Binding a partly charged, partly hydrophobic surface on a DUF4251 protein

This site asks a binder to satisfy two kinds of chemistry at once. The target, a DUF4251 domain-containing protein from Mucilaginibacter, presents a greasy N-terminal helix and a mixed patch where aromatic rings lie among charges, hydroxyl groups and exposed backbone. A partner has to cover the nonpolar surface without stripping water from polar groups that it cannot pair.

Target sequence: MKKLFLTVILFLSTITCFAQSNLVSYDDLSYLLRNNINHADTFFISKGYTLAEKNIKKNTRKYTLAIPGGTYNNVNVRIDGRRLFIEIETNELQQYNLIYNSIADYLNKAGSTADVQTYVVKDLGSIYIMVNDAVPYNPLRRVYDIQIVSDRVVTAYN

The binder is a 63-residue miniprotein with two helices.

Starting sequence: DNEDKLFKKLLSLTERLMSVLDDADRRIKSGDLSGEEAKDLHAEIKKLQGEIMETQEAMLAEQ

The predicted pose of the binder on its target:
């Protein structure tokens, strides 16, 4: 019993460490937004994400990561004619924390609503965060939608 | 005994996965990673994650 319990604890601790390694940090966003959409493929694939969908006509790509322990990151990347757009949909609290802790001081209260917190981040772009309680009164089931829009002008392929 | 072997295997797989992820991050950001190399890293990461899950399942089955 005690050995099984310790094994489960070590396993959970290990998963938490690796979840941070696969997560998208502030520095990762800076890298992605300074580069073209083709660098996103190399970035996400090399970090173990699966390319779930690629739409050449719309210049969109979807990457998925199943995180050991039962959480996930779903990442959509596209170009909207001028800017690189990244959306991270996740139920992994540490993914939310990695981004929020880096941008909290950039809150744009005038541009925010009750549902959408807007951040204007110097040298990166605009970040919009929505927190969805998919199951009311169960914070372990929260889904975070983090949308990042580059403030750099990007051609379709650079 | 078998439980100890599985535990040591789990730790070894975990350390290897951390190393591969750290290597991937360094090579991506330095511009020293081709698309073909990225596919190789992806395959290695998925293999390690699969082996970790199998090892965890085997440890649970020992109880």
């Amino acid at each position: 019993m005690k050995k099984l319990f310790l094994t489960v604890i070590l396993f959970l601790s290990t998963i938490t460490c690796f979840a941070q390694s696969n997560l998208v940090s502030y520095d990762d966003l800076s890298y992605l937004l300074r580069n073209n959409i083709n660098h996103a493929d190399t970035f996400f694939i090399s970090k173990g994400y699966t390319l779930a969908e690629k739409n050449i006509k719309k210049n969109t790509r979807k990457y998925t990561l199943a995180i050991p322990g039962g959480t996930y990151n779903n990442v959509n990347v596209r170009i909207d004619g001028r800017r690189l757009f990244i959306e991270i949909e996740t139920n992994e609290l540490q993914q939310y924390n990695l981004i929020y802790n880096s941008i909290a001081d950039y809150l744009n209260k005038a541009g925010s609503t009750a549902d959408v917190q807007t951040y204007v981040v110097k040298d990166l772009g605009s970040i919009y965060i929505m927190v969805n309680d998919a199951v009311p009164y169960n914070p372990l089931r929260r889904v975070y939608d983090i949308q990042i829009v580059s403030d750099r002008v990007v051609t379709a392929y650079n | 005994d078998n439980e100890d072997k599985l535990f040591k295997k789990l730790l070894s797989l975990t350390e290897r996965l951390m190393s591969v992820l750290d290597d991937a991050d360094r090579r991506i950001k330095s511009g020293d990673l081709s698309g073909e190399e990225a596919k190789d890293l992806h395959a290695e990461i998925k293999k390690l994650q699969g082996e970790i899950m199998e090892t965890q399942e085997a440890m649970l089955a020992e109880q």

All structures here are predictions, and each outcome comes from scoring a modelled interface, with nothing measured. Each round makes one swap in the binder and compares the result with the baseline, the best design so far.

Round 1. His42Tyr, in the binder's second helix, ranks lower than the starting design. The histidine rests against target Ile45 and Gly48 and hydrogen-bonds to the backbone of target Ile45 and Tyr49. With tyrosine, the model finds no reliable placement for the binder. The longer ring probably cannot reproduce the geometry of those backbone bonds.

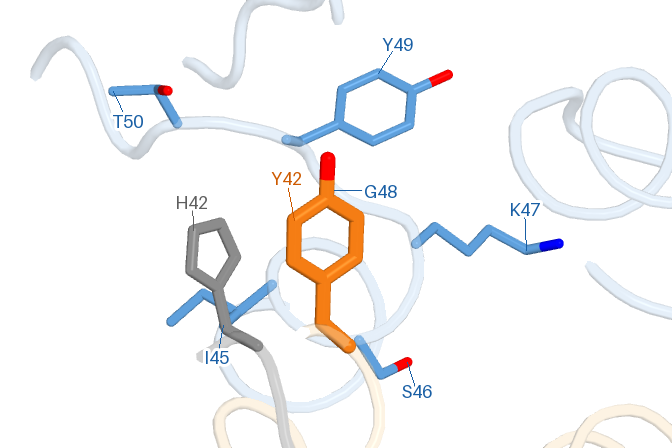
His42Tyr, with the old side chain in gray, the new one in orange and target residues Ile45 through Thr50 in blue. Throughout, dashed lines are the polar contacts of just the one model drawn; only those that persist from model to model count as bonds in the text.

Round 2. Met59Arg, near the end of the second helix, comes out behind in the prediction. Methionine only grazes target Thr7, yet the arginine variant has no dependable docking. A charge may be unwelcome beside the target's hydrophobic helix, though so faint a contact explains little.

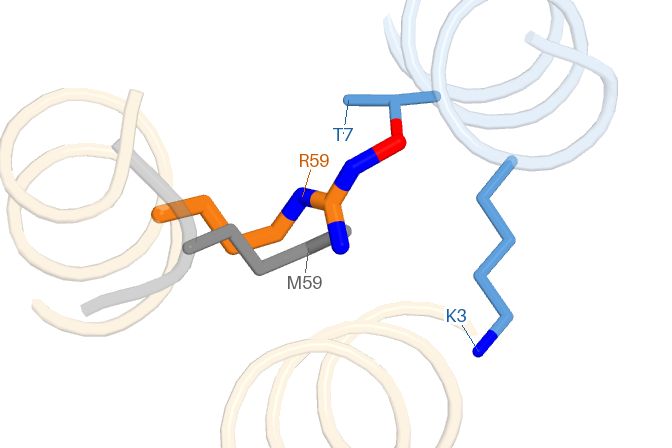
Met59Arg, shown with target Lys3 and Thr7.

Round 3. With Asp25Pro in the first helix, predicted affinity falls. The aspartate forms a salt bridge with target Lys47, although it also sits near the like charge of target Asp28. Proline removes that bridge and tends to disrupt a helix, and either effect could be why the modelled complex becomes uncertain.

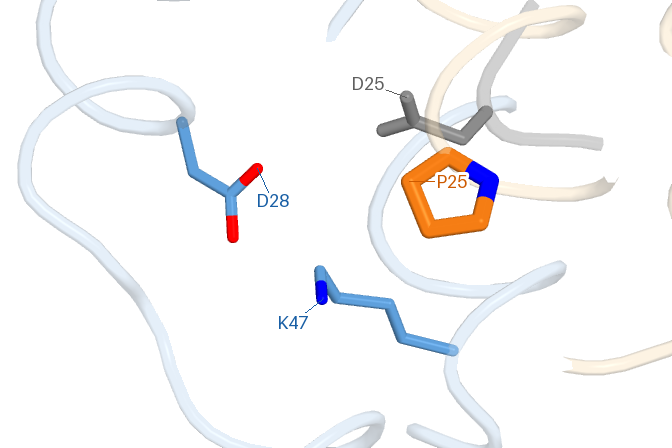
Asp25Pro, shown with target Asp28 and Lys47.

Round 4. His42Ile makes the design less likely to bind, by the model. Isoleucine's side chain cannot replace the hydrogen bonds to the backbone of target Ile45 and Tyr49, and no convincing complex emerges. Since both an aromatic and an aliphatic replacement lose, the position seems to depend on histidine's particular combination of shape and polarity.

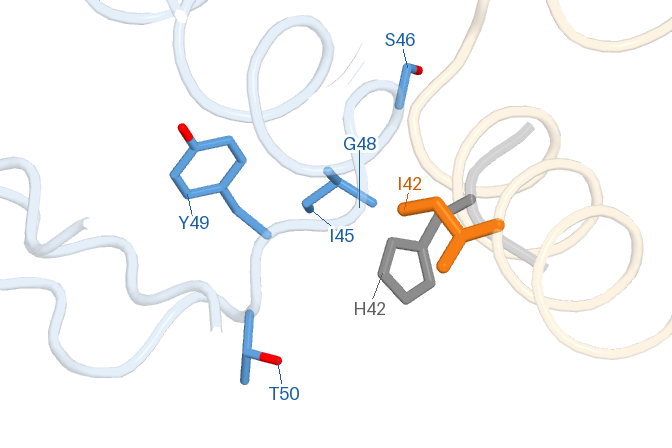
His42Ile beside target Ile45, Gly48 and Tyr49.

Round 5. Ile45Val, in the binder's second helix, ranks about level with the baseline. Isoleucine lies against target Lys47 and Gly48, whereas the shorter valine reaches only Gly48. The contact with Lys47 appears to contribute little, but shortening the side chain gains nothing, so isoleucine stays.

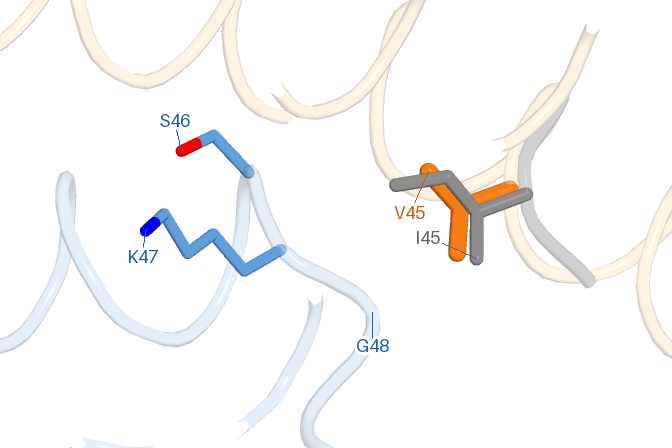
The binder's Ile45Val swap beside target Ser46, Lys47 and Gly48.

Round 6. Ile45Tyr, at the same binder position, is inferior by the score. The packing against target Lys47 and Gly48 gives way to an arrangement that the model cannot settle. Taken with the tolerated valine, this suggests room for a compact branched side chain but not for a large ring.

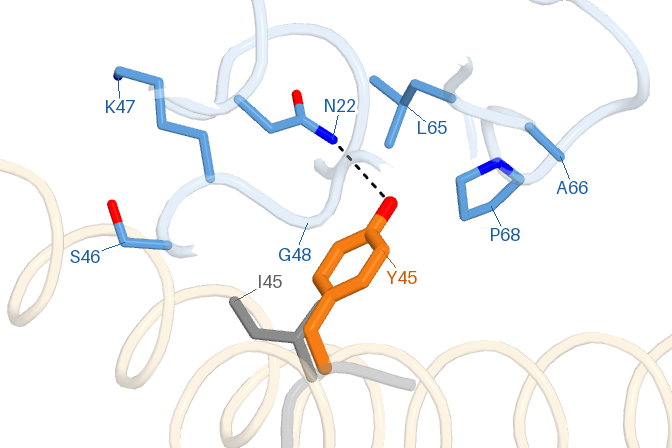
The binder's Ile45Tyr swap among target residues including Asn22, Lys47, Gly48 and Leu65.

Round 7. Ala24Glu, in the first helix, ranks lower. Alanine just brushes target Ser46, and the glutamate variant cannot be placed with any certainty. A lightly contacting residue can still face a tight space, and glutamate plausibly brings too much bulk or a poorly hydrated charge into this one.

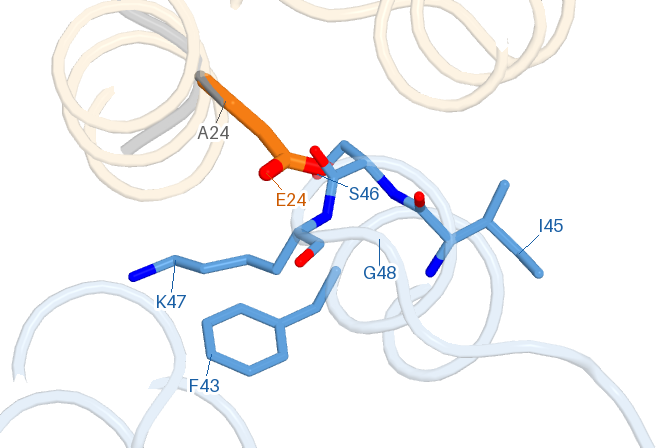
Ala24Glu laid onto the earlier design's pose, near target Phe43, Ser46 and Lys47.

Round 8. Asp4Glu, at the start of the first helix, leaves predicted affinity essentially unchanged. Neither residue keeps a lasting contact with the target, and the charge is the same, so the interface has little to respond to. The starting design remains the baseline.

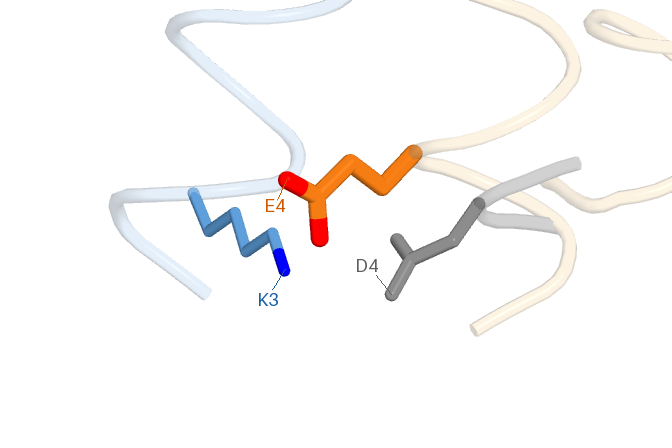
Asp4Glu, shown with target Lys3.

Round 9. Leu41Val, in the second helix, comes out far ahead in the prediction. Both side chains sit against target Ser46. Nearby, binder Ile28 gains a contact with target Thr42 and gives up those with Ser46 and Lys47. The smaller valine may let the two helices seat more comfortably on this patch, though the contacts alone do not account for so large a gain. Val41 is carried forward.

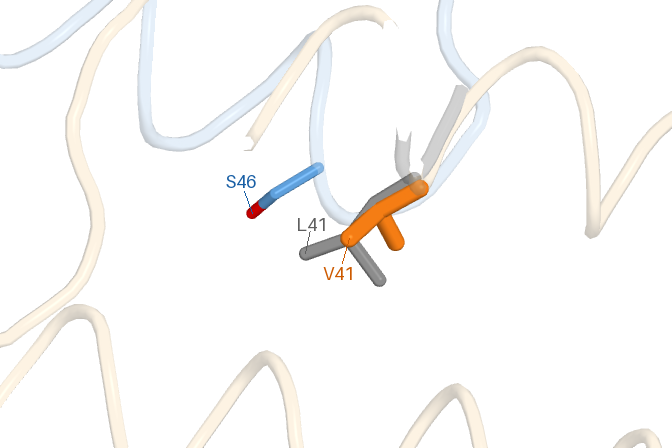
Leu41Val beside target Ser46.

Round 10. Leu11Ala, in the first helix, ranks far lower than the new baseline. Leucine makes only glancing contact with target Leu10, but with alanine the binder has no well-defined position on the target. That contact does not explain the loss. The leucine may help support the binder's own fold or its hydrophobic face.

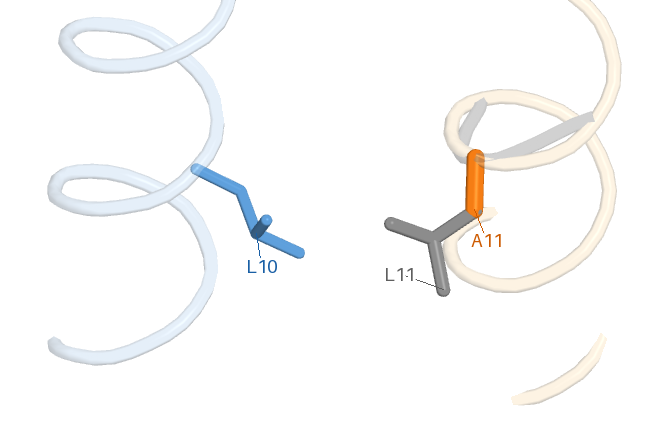
Leu11Ala superimposed on the earlier design's pose, with target Leu10.

Round 11. With Ala38Val in the second helix, predicted affinity falls sharply. Alanine's methyl group nestles among target Thr42, Ile45 and Ser46, while the valine variant yields no trustworthy complex. The likely cause is crowding, because valine branches right next to the backbone where the two proteins approach closely.

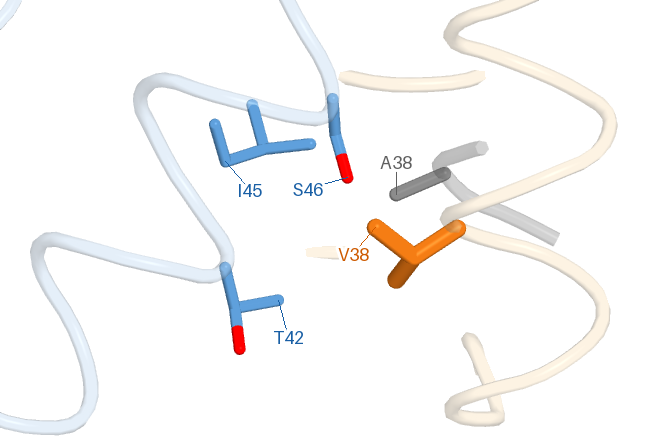
Ala38Val among target Thr42, Ile45 and Ser46.

Round 12. Gln49Ile, further along the second helix, is much less likely to bind, by the model. Glutamine lies against target Phe18, and the docking becomes unreliable with isoleucine. An aromatic neighbour might seem to invite a hydrophobic residue, but glutamine's reach, flexibility or polar tip may matter more here.

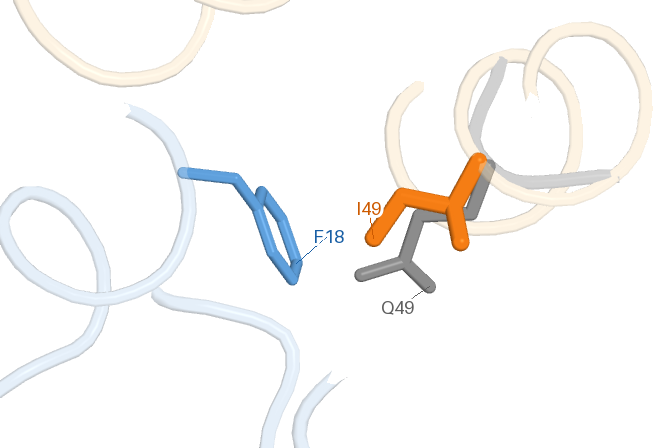
Gln49Ile laid onto the earlier design's pose, with target Phe18.

Round 13. Ile28Val, late in the first helix, is superior by the score. Valine keeps isoleucine's contacts with target Tyr31 and Phe43 and lets go of Thr42. The salt bridge from binder Asp25 to target Lys47 also disappears, as does the contact between binder Ala38 and target Ser46. A gain despite these losses suggests an easier fit against the aromatic pair, though the contacts do not show this directly. Val28 joins Val41 in the baseline.

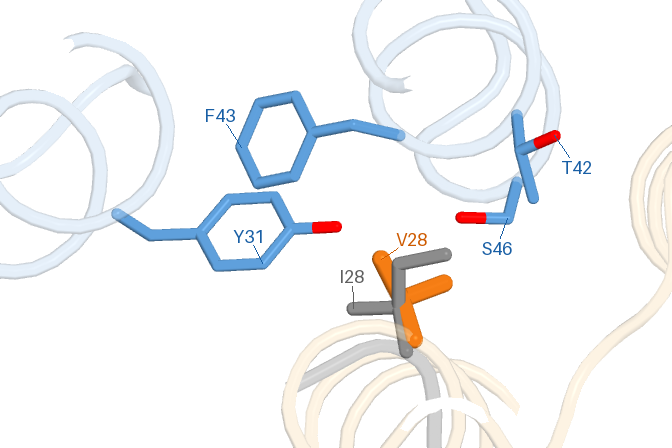
Ile28Val with target Tyr31, Thr42, Phe43 and Ser46.

Round 14. Ala38His comes out far behind in the prediction. In this baseline the alanine touches target Thr42 and Ile45, and with an imidazole ring in its place no clear binding mode remains. Histidine and valine differ chemically but are both larger than alanine, which points to a size limit.

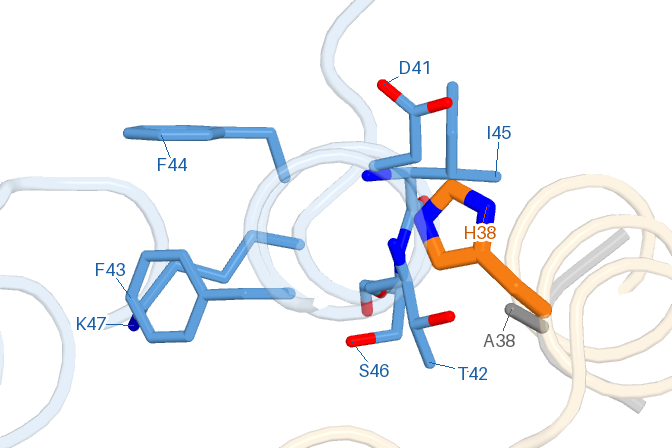
Ala38His overlaid on the earlier design's pose, alongside target Asp41 through Lys47.

Round 15. His42Tyr, now made in the design carrying both valines, ranks far lower. Histidine here still contacts target Ile45 and Gly48 and bonds to the backbone of Tyr49, and tyrosine again leaves the complex unresolved. Trimming the neighbouring side chains apparently does nothing to accommodate it. The steeper drop may simply reflect the higher baseline.

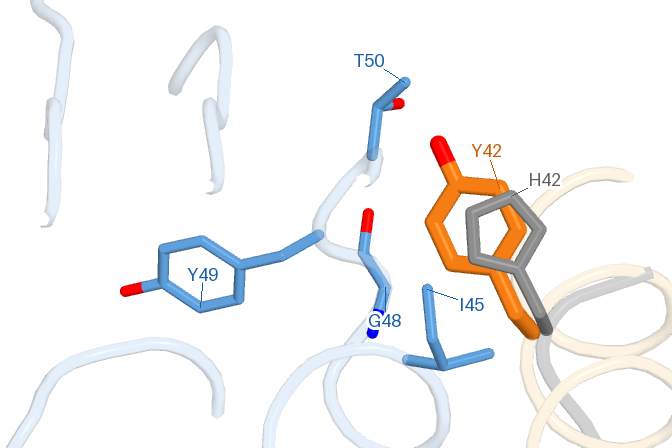
His42Tyr laid onto the earlier design's pose, with target Ile45, Gly48, Tyr49 and Thr50.

Round 16. Lys46Leu, in the second helix, is about even by the score. Lysine donates a hydrogen bond to the backbone of target Gly48, while leucine has no persistent partner. Binder Met18 also loses touch with target Cys17, and binder Gln49 with target Phe18. The lysine's bond may be worth little because water can replace it. The result also cautions against blaming round 12 on the Phe18 contact alone. Lys46 is retained.

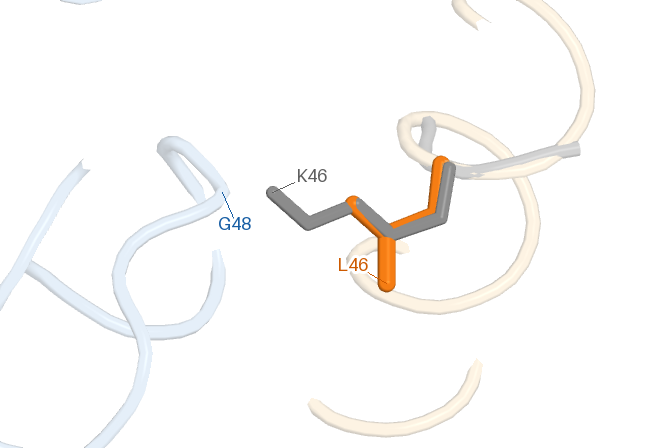
Lys46Leu beside target Gly48.

Round 17. With Gly35Leu, at the start of the second helix, predicted affinity rises. Glycine scarcely reaches target Thr42, whereas leucine leans on target Asp41, and binder Ala38 regains its contact with target Ser46. Leucine cannot pair with the aspartate's charge, so the benefit plausibly comes from added surface contact, a steadier helix than glycine allows, or both. The swap is kept.

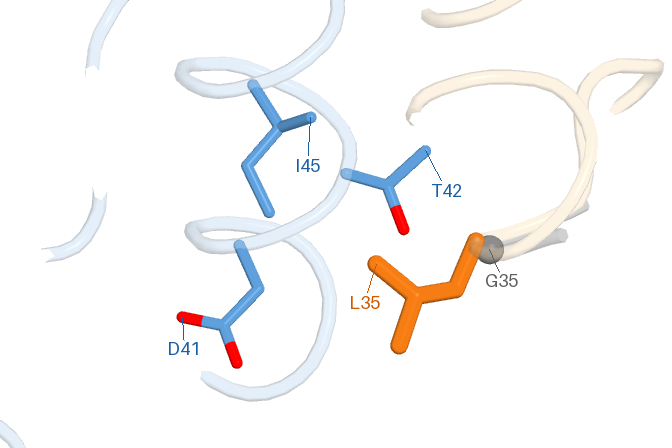
Gly35Leu with target Asp41, Thr42 and Ile45.

The best design overall combines Ile28Val, Gly35Leu and Leu41Val. It ranks far higher than the start, and its interface is predicted with confidence.

Final sequence: DNEDKLFKKLLSLTERLMSVLDDADRRVKSGDLSLEEAKDVHAEIKKLQGEIMETQEAMLAEQ

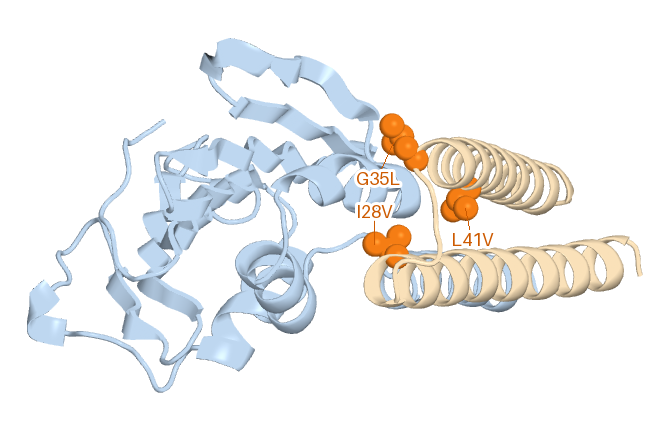
The whole final complex, with the target in pale blue, the binder in pale orange and the side chains from Ile28Val, Gly35Leu and Leu41Val as orange spheres.

The predictions favor a binder with compact side chains facing the target helix that runs from Asp41 to Lys47. That means valine at binder position 41 against target Ser46, valine at 28 against target Tyr31 and Phe43, and alanine at 38. Position 42 does best with histidine, which bonds to the backbone of target Tyr49, and position 45 accepts isoleucine or valine. Extra bulk pays at the edge of the patch, with leucine at 35, while position 46 tolerates either lysine or leucine. Binder Lys29 forms a salt bridge with target Asp28, although no swap tests its value.

In the final model, binder Phe7, Leu10, Met59 and Leu60 cover the target's hydrophobic N-terminal helix. The pairings along that helix differ between the first and last models, so a nonpolar face is a safer guide than any single contact. The predictions also favor keeping binder Leu11 and Gln49, and avoiding larger residues at 38, tyrosine at 42 or 45, isoleucine at 42, glutamate at 24, proline at 25 and arginine at 59.